# A minibinder for sarcosine oxidase subunit gamma

A proline sits in a loop on our target, with leucine and isoleucine nearby and charged side chains around them. The protein is sarcosine oxidase subunit gamma from an unclassified Sphingomonas, possibly just one domain of it.

Here is the target: MSETVGRIEPVVGAPFVGDGVTVALVPAAMRFNLRGSASDLAGFTVVPLPTRIGDVGESGGELAVMLGPDEWLLIGAVSGDGAGQPVSITEVSDRQVGFDVTGPLAAELLMSGCPLDLERMAVGRGTRTIYETVEIVVIKRAPDAFRVEVWRSFAPWLWAALAQA

And our starting binder, 66 residues long: HLSPAARAALEREIAPIVERLYDAVAIQYGPDDPEALAFLEEFLRRWLRKLPDLDFDELERKYGRR

This is the structural model for those sequences.
Amino acid sequence: MSETVGRIEPVVGAPFVGDGVTVALVPAAMRFNLRGSASDLAGFTVVPLPTRIGDVGESGGELAVMLGPDEWLLIGAVSGDGAGQPVSITEVSDRQVGFDVTGPLAAELLMSGCPLDLERMAVGRGTRTIYETVEIVVIKRAPDAFRVEVWRSFAPWLWAALAQA
Amino acid sequence: HLSPAARAALEREIAPIVERLYDAVAIQYGPDDPEALAFLEEFLRRWLRKLPDLDFDELERKYGRR
């Protein structure tokens, strides 16, 4: 018995283990888009907010990547909603999904659809880019370890695309 | 071949993506890194090849790193 193409869905949450690479769904985590100045936002998170676009701050397994002059993606908790301050703290936990892509072939796998030279990308850097036609955030956490963040609606597609690459 | 109006609409859909990719290169490698630009531009040529009414060199000129 076979299924049609539109009826086959990948198992989200089970790691894909290929030759030299693992793709695993990141456990549920709080996620926020932060807008404002680093100084005004600093009191709402324990994660140090970098001040160079593309840098990543880390604290206790939580991280924040600076995506624009007044914008960070925080994967971690906040203390407050910023009401009455010149900041915007928008929860995106239910709208984004993370994948960890690890192993000696991780960059090569991602570069099959991502137009950045991830092998030369410095560790501790992140940016918005694409995988094929889908916008992602990629963060290089170690020489062979990447975090990929994608809108939830595209996560099953991205999982399947990476598993088949 | 696309009509001029259809081509303009497609360019409006693609242009922000191309601009973001050049920005990502500039952020990560510097605006003039020849290896990063070559990799991006090879990707863009393949990505846009099926759209013969669009010119990769013109899109790069209009929306690439300035």
């Amino acid at each position: 018995m076979s299924e049609t193409v539109g009826r086959i869905e990948p198992v989200v949450g089970a790691p894909f283990v290929g030759d030299g690479v693992t793709v695993a769904l990141v456990p549920a985590a709080m996620r926020f888009n932060l807008r404002g100045s680093a100084s005004d936002l600093a009191g709402f998170t324990v994660v140090p907010l970098p001040t160079r676009i593309g840098d990543v701050g880390e604290s206790g397994g939580e991280l924040a990547v600076m995506l624009g002059p007044d914008e960070w993606l925080l994967i971690g908790a906040v203390s407050g909603d910023g009401a009455g301050q010149p900041v915007s703290i928008t929860e995106v936990s239910d709208r984004q999904v993370g994948f960890d892509v690890t192993g000696p072939l991780a960059a090569e796998l991602l570069m099959s659809g991502c137009p950045l030279d991830l092998e030369r990308m410095a560790v501790g850097r992140g940016t918005r880019t694409i995988y094929e036609t889908v916008e992602i955030v990629v963060i290089k956490r170690a020489p062979d370890a990447f975090r990929v963040e994608v809108w939830r609606s595209f996560a099953p597609w991205l999982w399947a695309a990476l598993a088949q690459a | 071949h696309l009509s001029p109006a259809a081509r303009a609409a497609l360019e409006r859909e693609i242009a922000p993506i191309v601009e973001r990719l050049y920005d990502a290169v500039a952020i990560q490698y510097g605006p003039d890194d020849p290896e990063a630009l070559a990799f991006l531009e090879e990707f863009l040529r393949r990505w846009l090849r099926k759209l013969p009414d669009l010119d990769f060199d013109e899109l790069e000129r209009k929306y690439g790193r300035r």

Every structure and every verdict on binding here comes from computation, not experiment.

The binder lays two helices across that proline, the target's P115. Each step changes the reference, meaning the best design so far, and is compared with it.

## The strand around T127

We begin with Q28I, which is predicted to improve binding. In the binder's first helix, glutamine rests on target M121, R125 and T127 and hydrogen-bonds to the G126 backbone. Isoleucine gives up that bond and R125 but keeps M121 and T127, suggesting that a compact nonpolar group suits this spot. This becomes the reference.

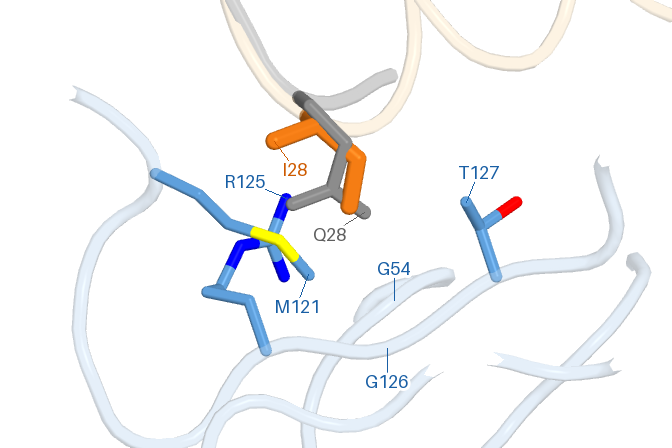
Q28I near target M121, R125, G126 and T127, with the old side chain gray, the new one orange and target residues blue. The close-ups each come from a single predicted structure, whose polar contacts are dashed; the discussion ignores those that don't recur across predictions.

Next, A24S+A38R leaves predicted binding about the same. Alanine 24, in the first helix, only grazes the target, whereas serine hydrogen-bonds to target T127 and the R128 backbone. Position 38, in the second helix, makes no lasting contact either way. Perhaps the new bonds merely replace bonds to water. We keep the reference.

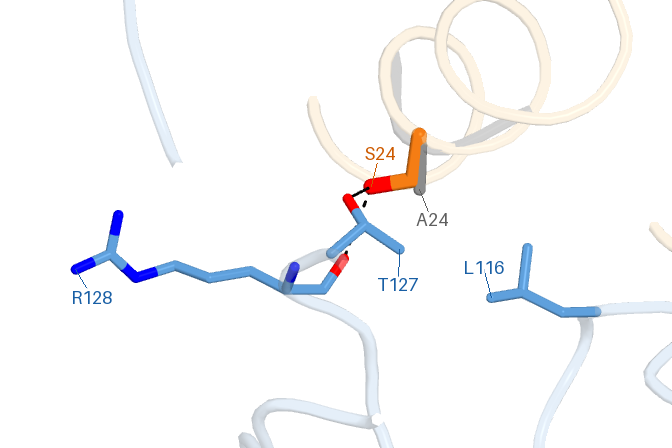
A24S beside target L116, T127 and R128.

## The charged rim

Y29F+K50R+L51Y is expected to help. Phenylalanine loses tyrosine's hydrogen bond to the target's D117 backbone but still lies against D117, R120 and M121. In the second helix, arginine 50 salt-bridges to target E132 and touches T133, where lysine had no stable partner. Loop position 51 stays out of contact. We cannot divide the credit, and all three changes go forward.

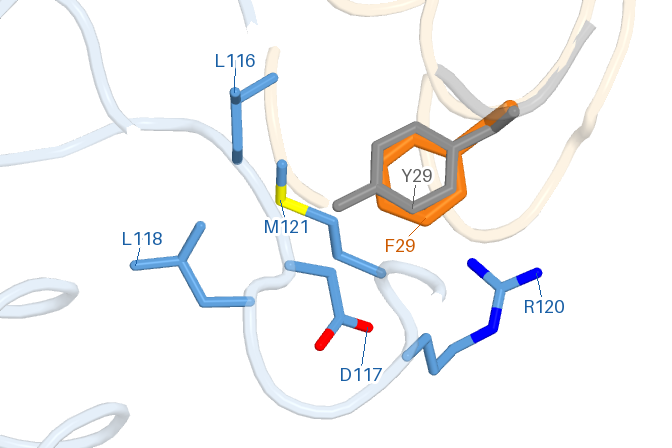
Y29F beside target D117, R120 and M121.

R50L, on its own, is predicted to impair binding. Leucine has no charge to offer target E132, and it loses T133 too. That argues for arginine's reach and charge here, so it stays.

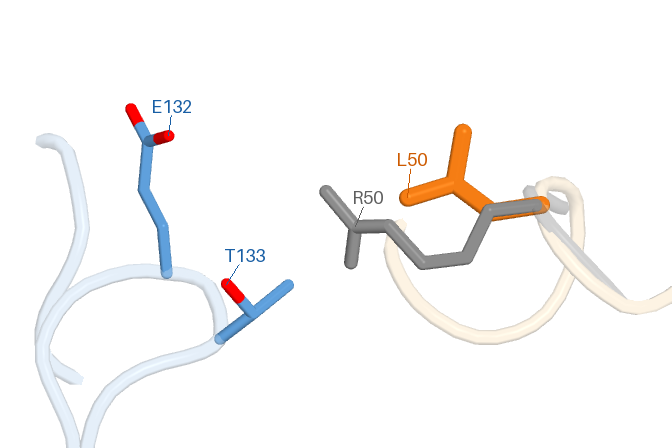
R50L near target E132 and T133.

## The first helix over P115 and L116

With L21F+A24G+A36L, we expect binding to be badly hurt. In the reference, binder L21 sits on target P115, T129 and I130, A24 meets L116, and A36 brushes R120. The variant has no reliable modelled placement. A ring might crowd the center, or glycine might loosen the helix, but we cannot tell.

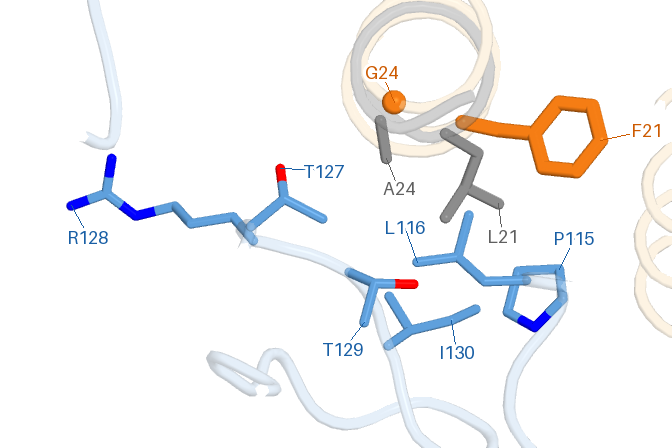
L21F+A24G, laid onto the earlier design's pose, near target P115, L116, T129 and I130.

L21V+A24L is predicted to impair binding severely. Valine holds only target P115, while leucine 24 trades L116 for R128 and T129. Binder L40 also loses P115. The larger side chain at 24 may shift how the helices sit, though two changes are in play.

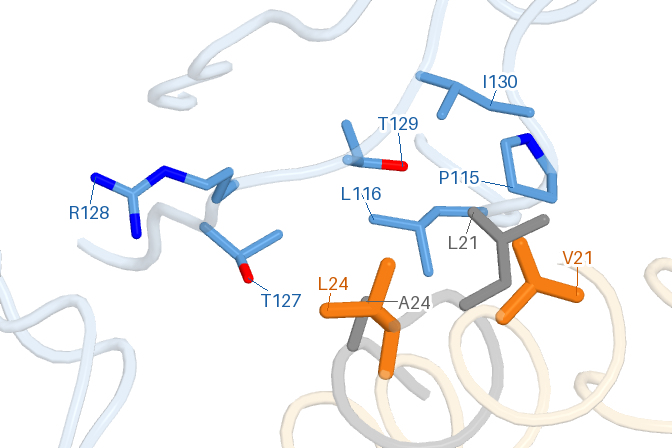
L21V+A24L among target P115, L116, R128, T129 and I130.

A24I+E35D+R50H is expected to hurt. Isoleucine keeps target L116 and adds T127. But the shorter aspartate, in the second helix, loses glutamate's salt bridge to target R120, and histidine lets go of E132 and T133. Those lost charge pairs could explain the result. We retain none of these three variants.

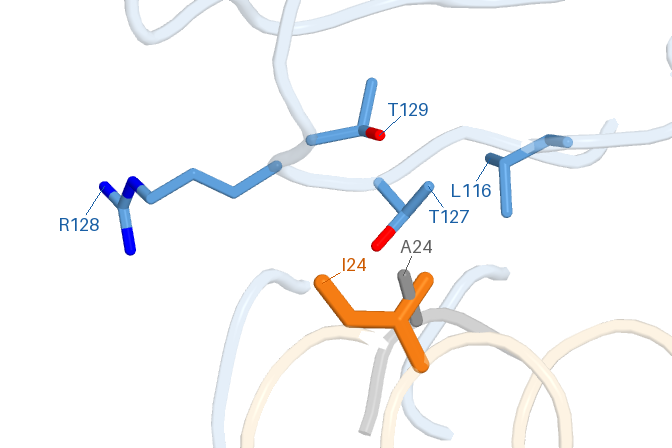
A24I beside target L116, T127, R128 and T129.

## Around M121 and R120

For I28Y+E35Y, the prediction is greatly impaired binding. Tyrosine 28 keeps isoleucine's partners, adds target G54 and R125, and bonds to the G126 backbone. Meanwhile binder I27 loses its backbone hydrogen bond to R125, and tyrosine 35 rests on D117 without the R120 salt bridge. Broader contact, then, is no guarantee, and the reference stands.

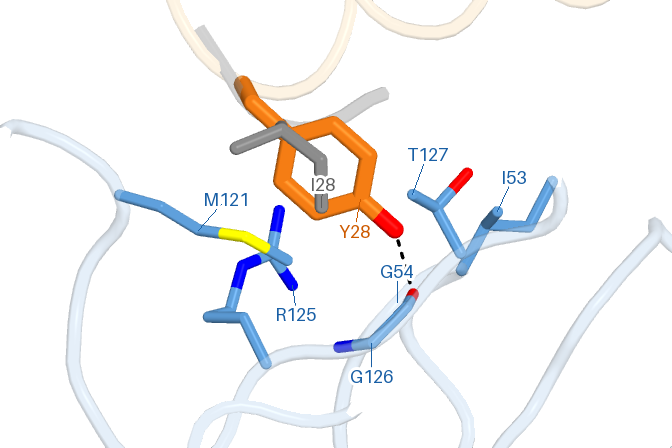
I28Y among target G54, M121, R125, G126 and T127.

I28Q+A36P is also expected to hurt. Glutamine hydrogen-bonds to target R125 and the G126 backbone but leaves M121. Proline, like alanine, only skims R120, and may strain the second helix. The result agrees with our first step, so isoleucine remains.

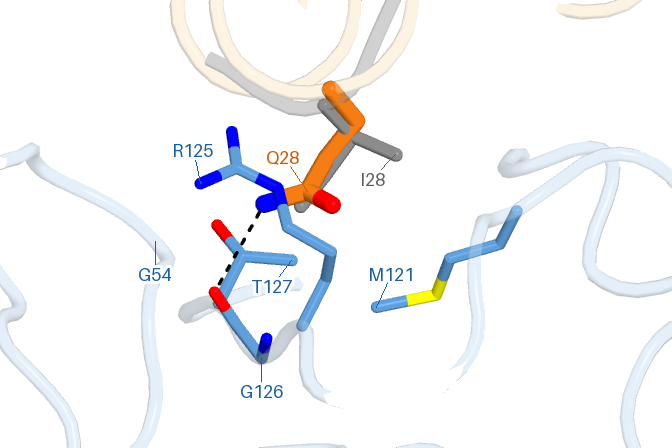
I28Q near target M121, R125, G126 and T127.

Now take A38R alone, which is expected to make little difference. Neither side chain settles against the target, and we leave the alanine. This also suggests that serine 24 was roughly neutral earlier.

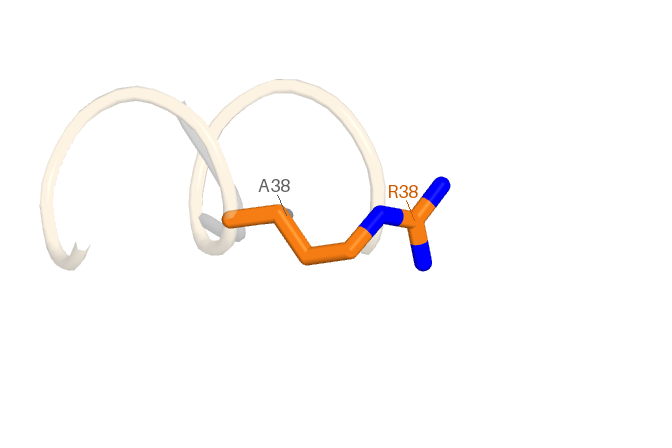
A38R, with no target residue close enough to draw.

## Both helices around P115

L21N+D33S is predicted to impair binding sharply. Binder L21 covers target P115, T129 and I130, and D33, in the loop between the helices, pairs with R120. No dependable complex emerges for the variant. A polar amide on a nonpolar patch and a missing charge are both plausible causes.

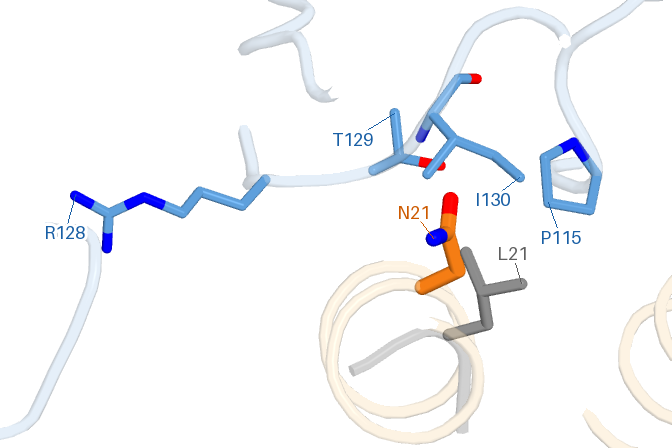
L21N, laid onto the earlier design's pose, near target P115, T129 and I130.

R20E+V25L+F43Y should, by prediction, hurt a great deal. In the reference's first helix, R20 pairs with target E135 despite nearby R128, and V25 scarcely reaches L116. In the second, F43 covers target G113, C114, P115 and I130. The variant's placement is uncertain, so we can only suspect repulsion from E135 or a poorly accommodated hydroxyl.

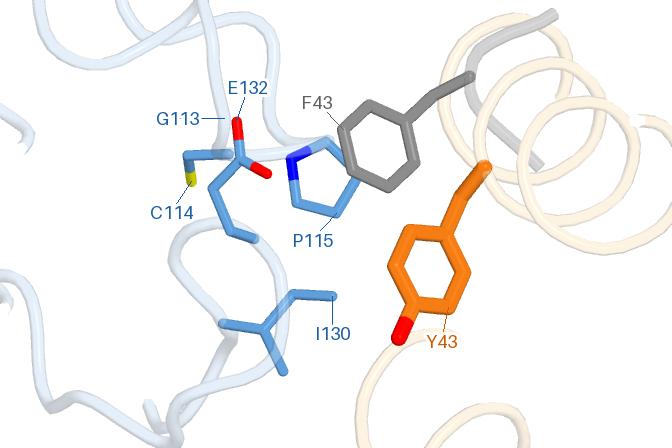
F43Y, laid onto the earlier design's pose, near target G113, C114, P115 and I130.

A24P+A36N+L40R is expected to hurt severely as well. The original side chains meet target L116, the edge of R120, and P115, respectively. Again there is no trustworthy arrangement to inspect. Proline could disrupt the first helix, and arginine brings charge to a nonpolar contact. The reference survives all three steps.

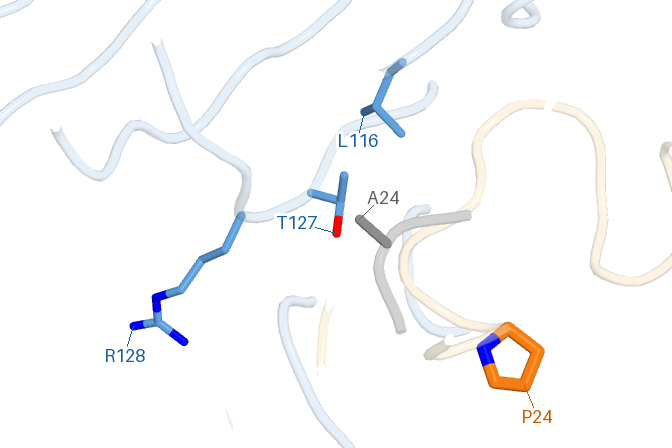
A24P, laid onto the earlier design's pose, near target L116, T127 and R128.

## The second helix beside D117

Then comes L21V+F39H, predicted to improve binding. Valine keeps target P115 and I130, and binder R20 takes over the contact with T129. Phenylalanine 39 spans target M111, P115, L116 and D117, while histidine touches only D117. A smaller polar ring may suit that acidic neighbor, but the contacts alone don't explain the gain. Both changes enter the reference. Notice that valine is acceptable here, which casts suspicion on A24L in the earlier pairing.

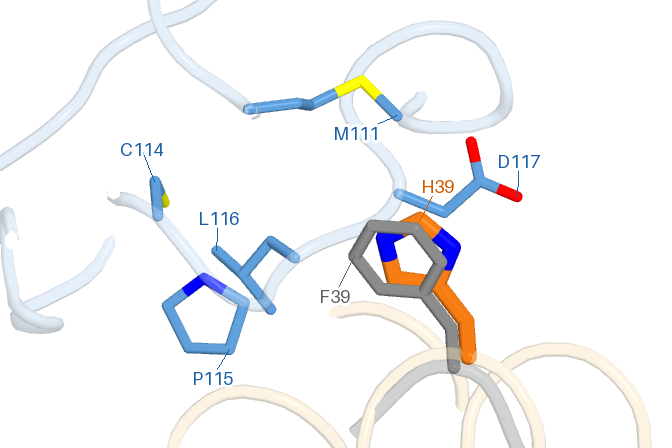
F39H beside target M111, P115, L116 and D117.

E13Y+V21L+H39Y is predicted to impair binding. Position 13, in the first helix, stays clear of the target. Leucine regains target T129 as binder R20 loses it. Tyrosine 39 leaves D117 for M111, P115 and L116, and bonds to the M111 backbone. The smaller pair seems to fit better, and we keep it.

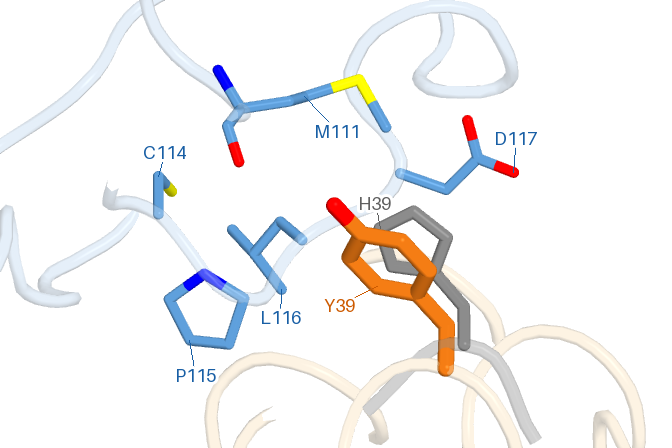
H39Y beside target M111, P115, L116 and D117.

D33E+L40N+F43R is expected to hurt greatly. Glutamate 33 loses the salt bridge to target R120. Asparagine 40 swaps leucine's packing on P115 for hydrogen bonds to the P115 and D117 backbone. Arginine 43 bonds to the C114 and P115 backbone but gives up G113 and I130. These polar bonds apparently cannot repay the lost packing and charge pairing, and the changes are dropped.

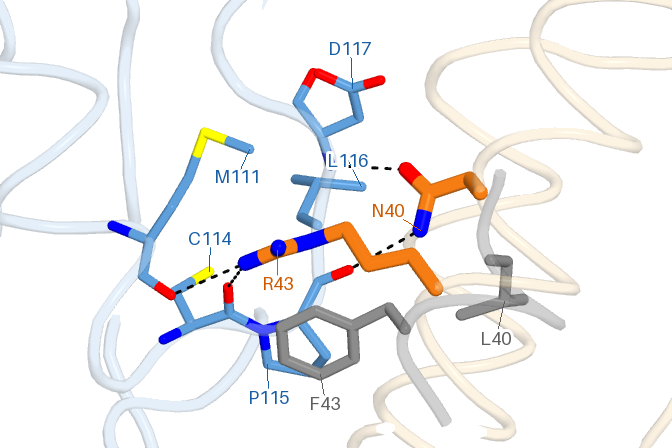
L40N+F43R near target C114, P115, L116 and D117, with the old binder laid onto the new pose.

## What this surface asks for

Our best design carries L21V+Q28I+Y29F+F39H+K50R+L51Y. It is predicted to bind far better than the start, with a confidently modelled interface.

Its sequence is: HLSPAARAALEREIAPIVERVYDAVAIIFGPDDPEALAHLEEFLRRWLRRYPDLDFDELERKYGRR

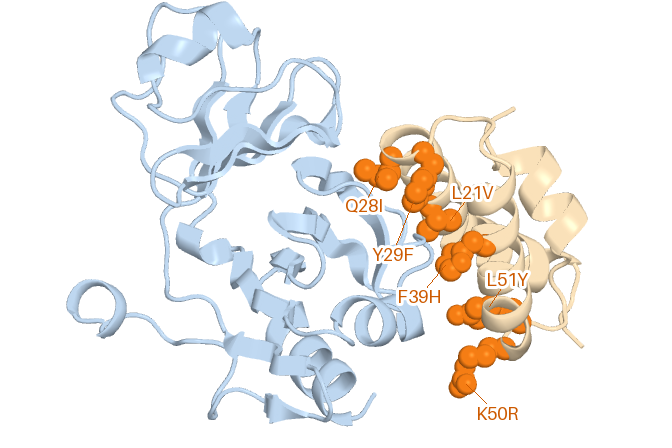
The final complex, with the target pale blue, the binder pale orange and side chains that differ from the start as orange spheres.

The predictions favor nonpolar cover for target P115 and I130, supplied by binder V21, L40 and F43, with a small A24 against L116. They favor isoleucine at 28 and phenylalanine at 29 over target M121, and histidine at 39 beside D117, in combination with V21.

Around that center, they favor complementary charges: binder D33 and E35 for target R120, and R20 for E135. Arginine beats leucine at 50, although in the final model the steady contact with target E132 is a hydrogen bond from binder W47 to its backbone.

They disfavor designs with polar residues at 21, 40 or 43, bulk at 24, proline or glycine in these helices, or broken salt bridges. Most of that evidence comes from combined changes, so treat each warning as an inference. On this surface, extra contacts and hydrogen bonds do not by themselves improve predicted binding.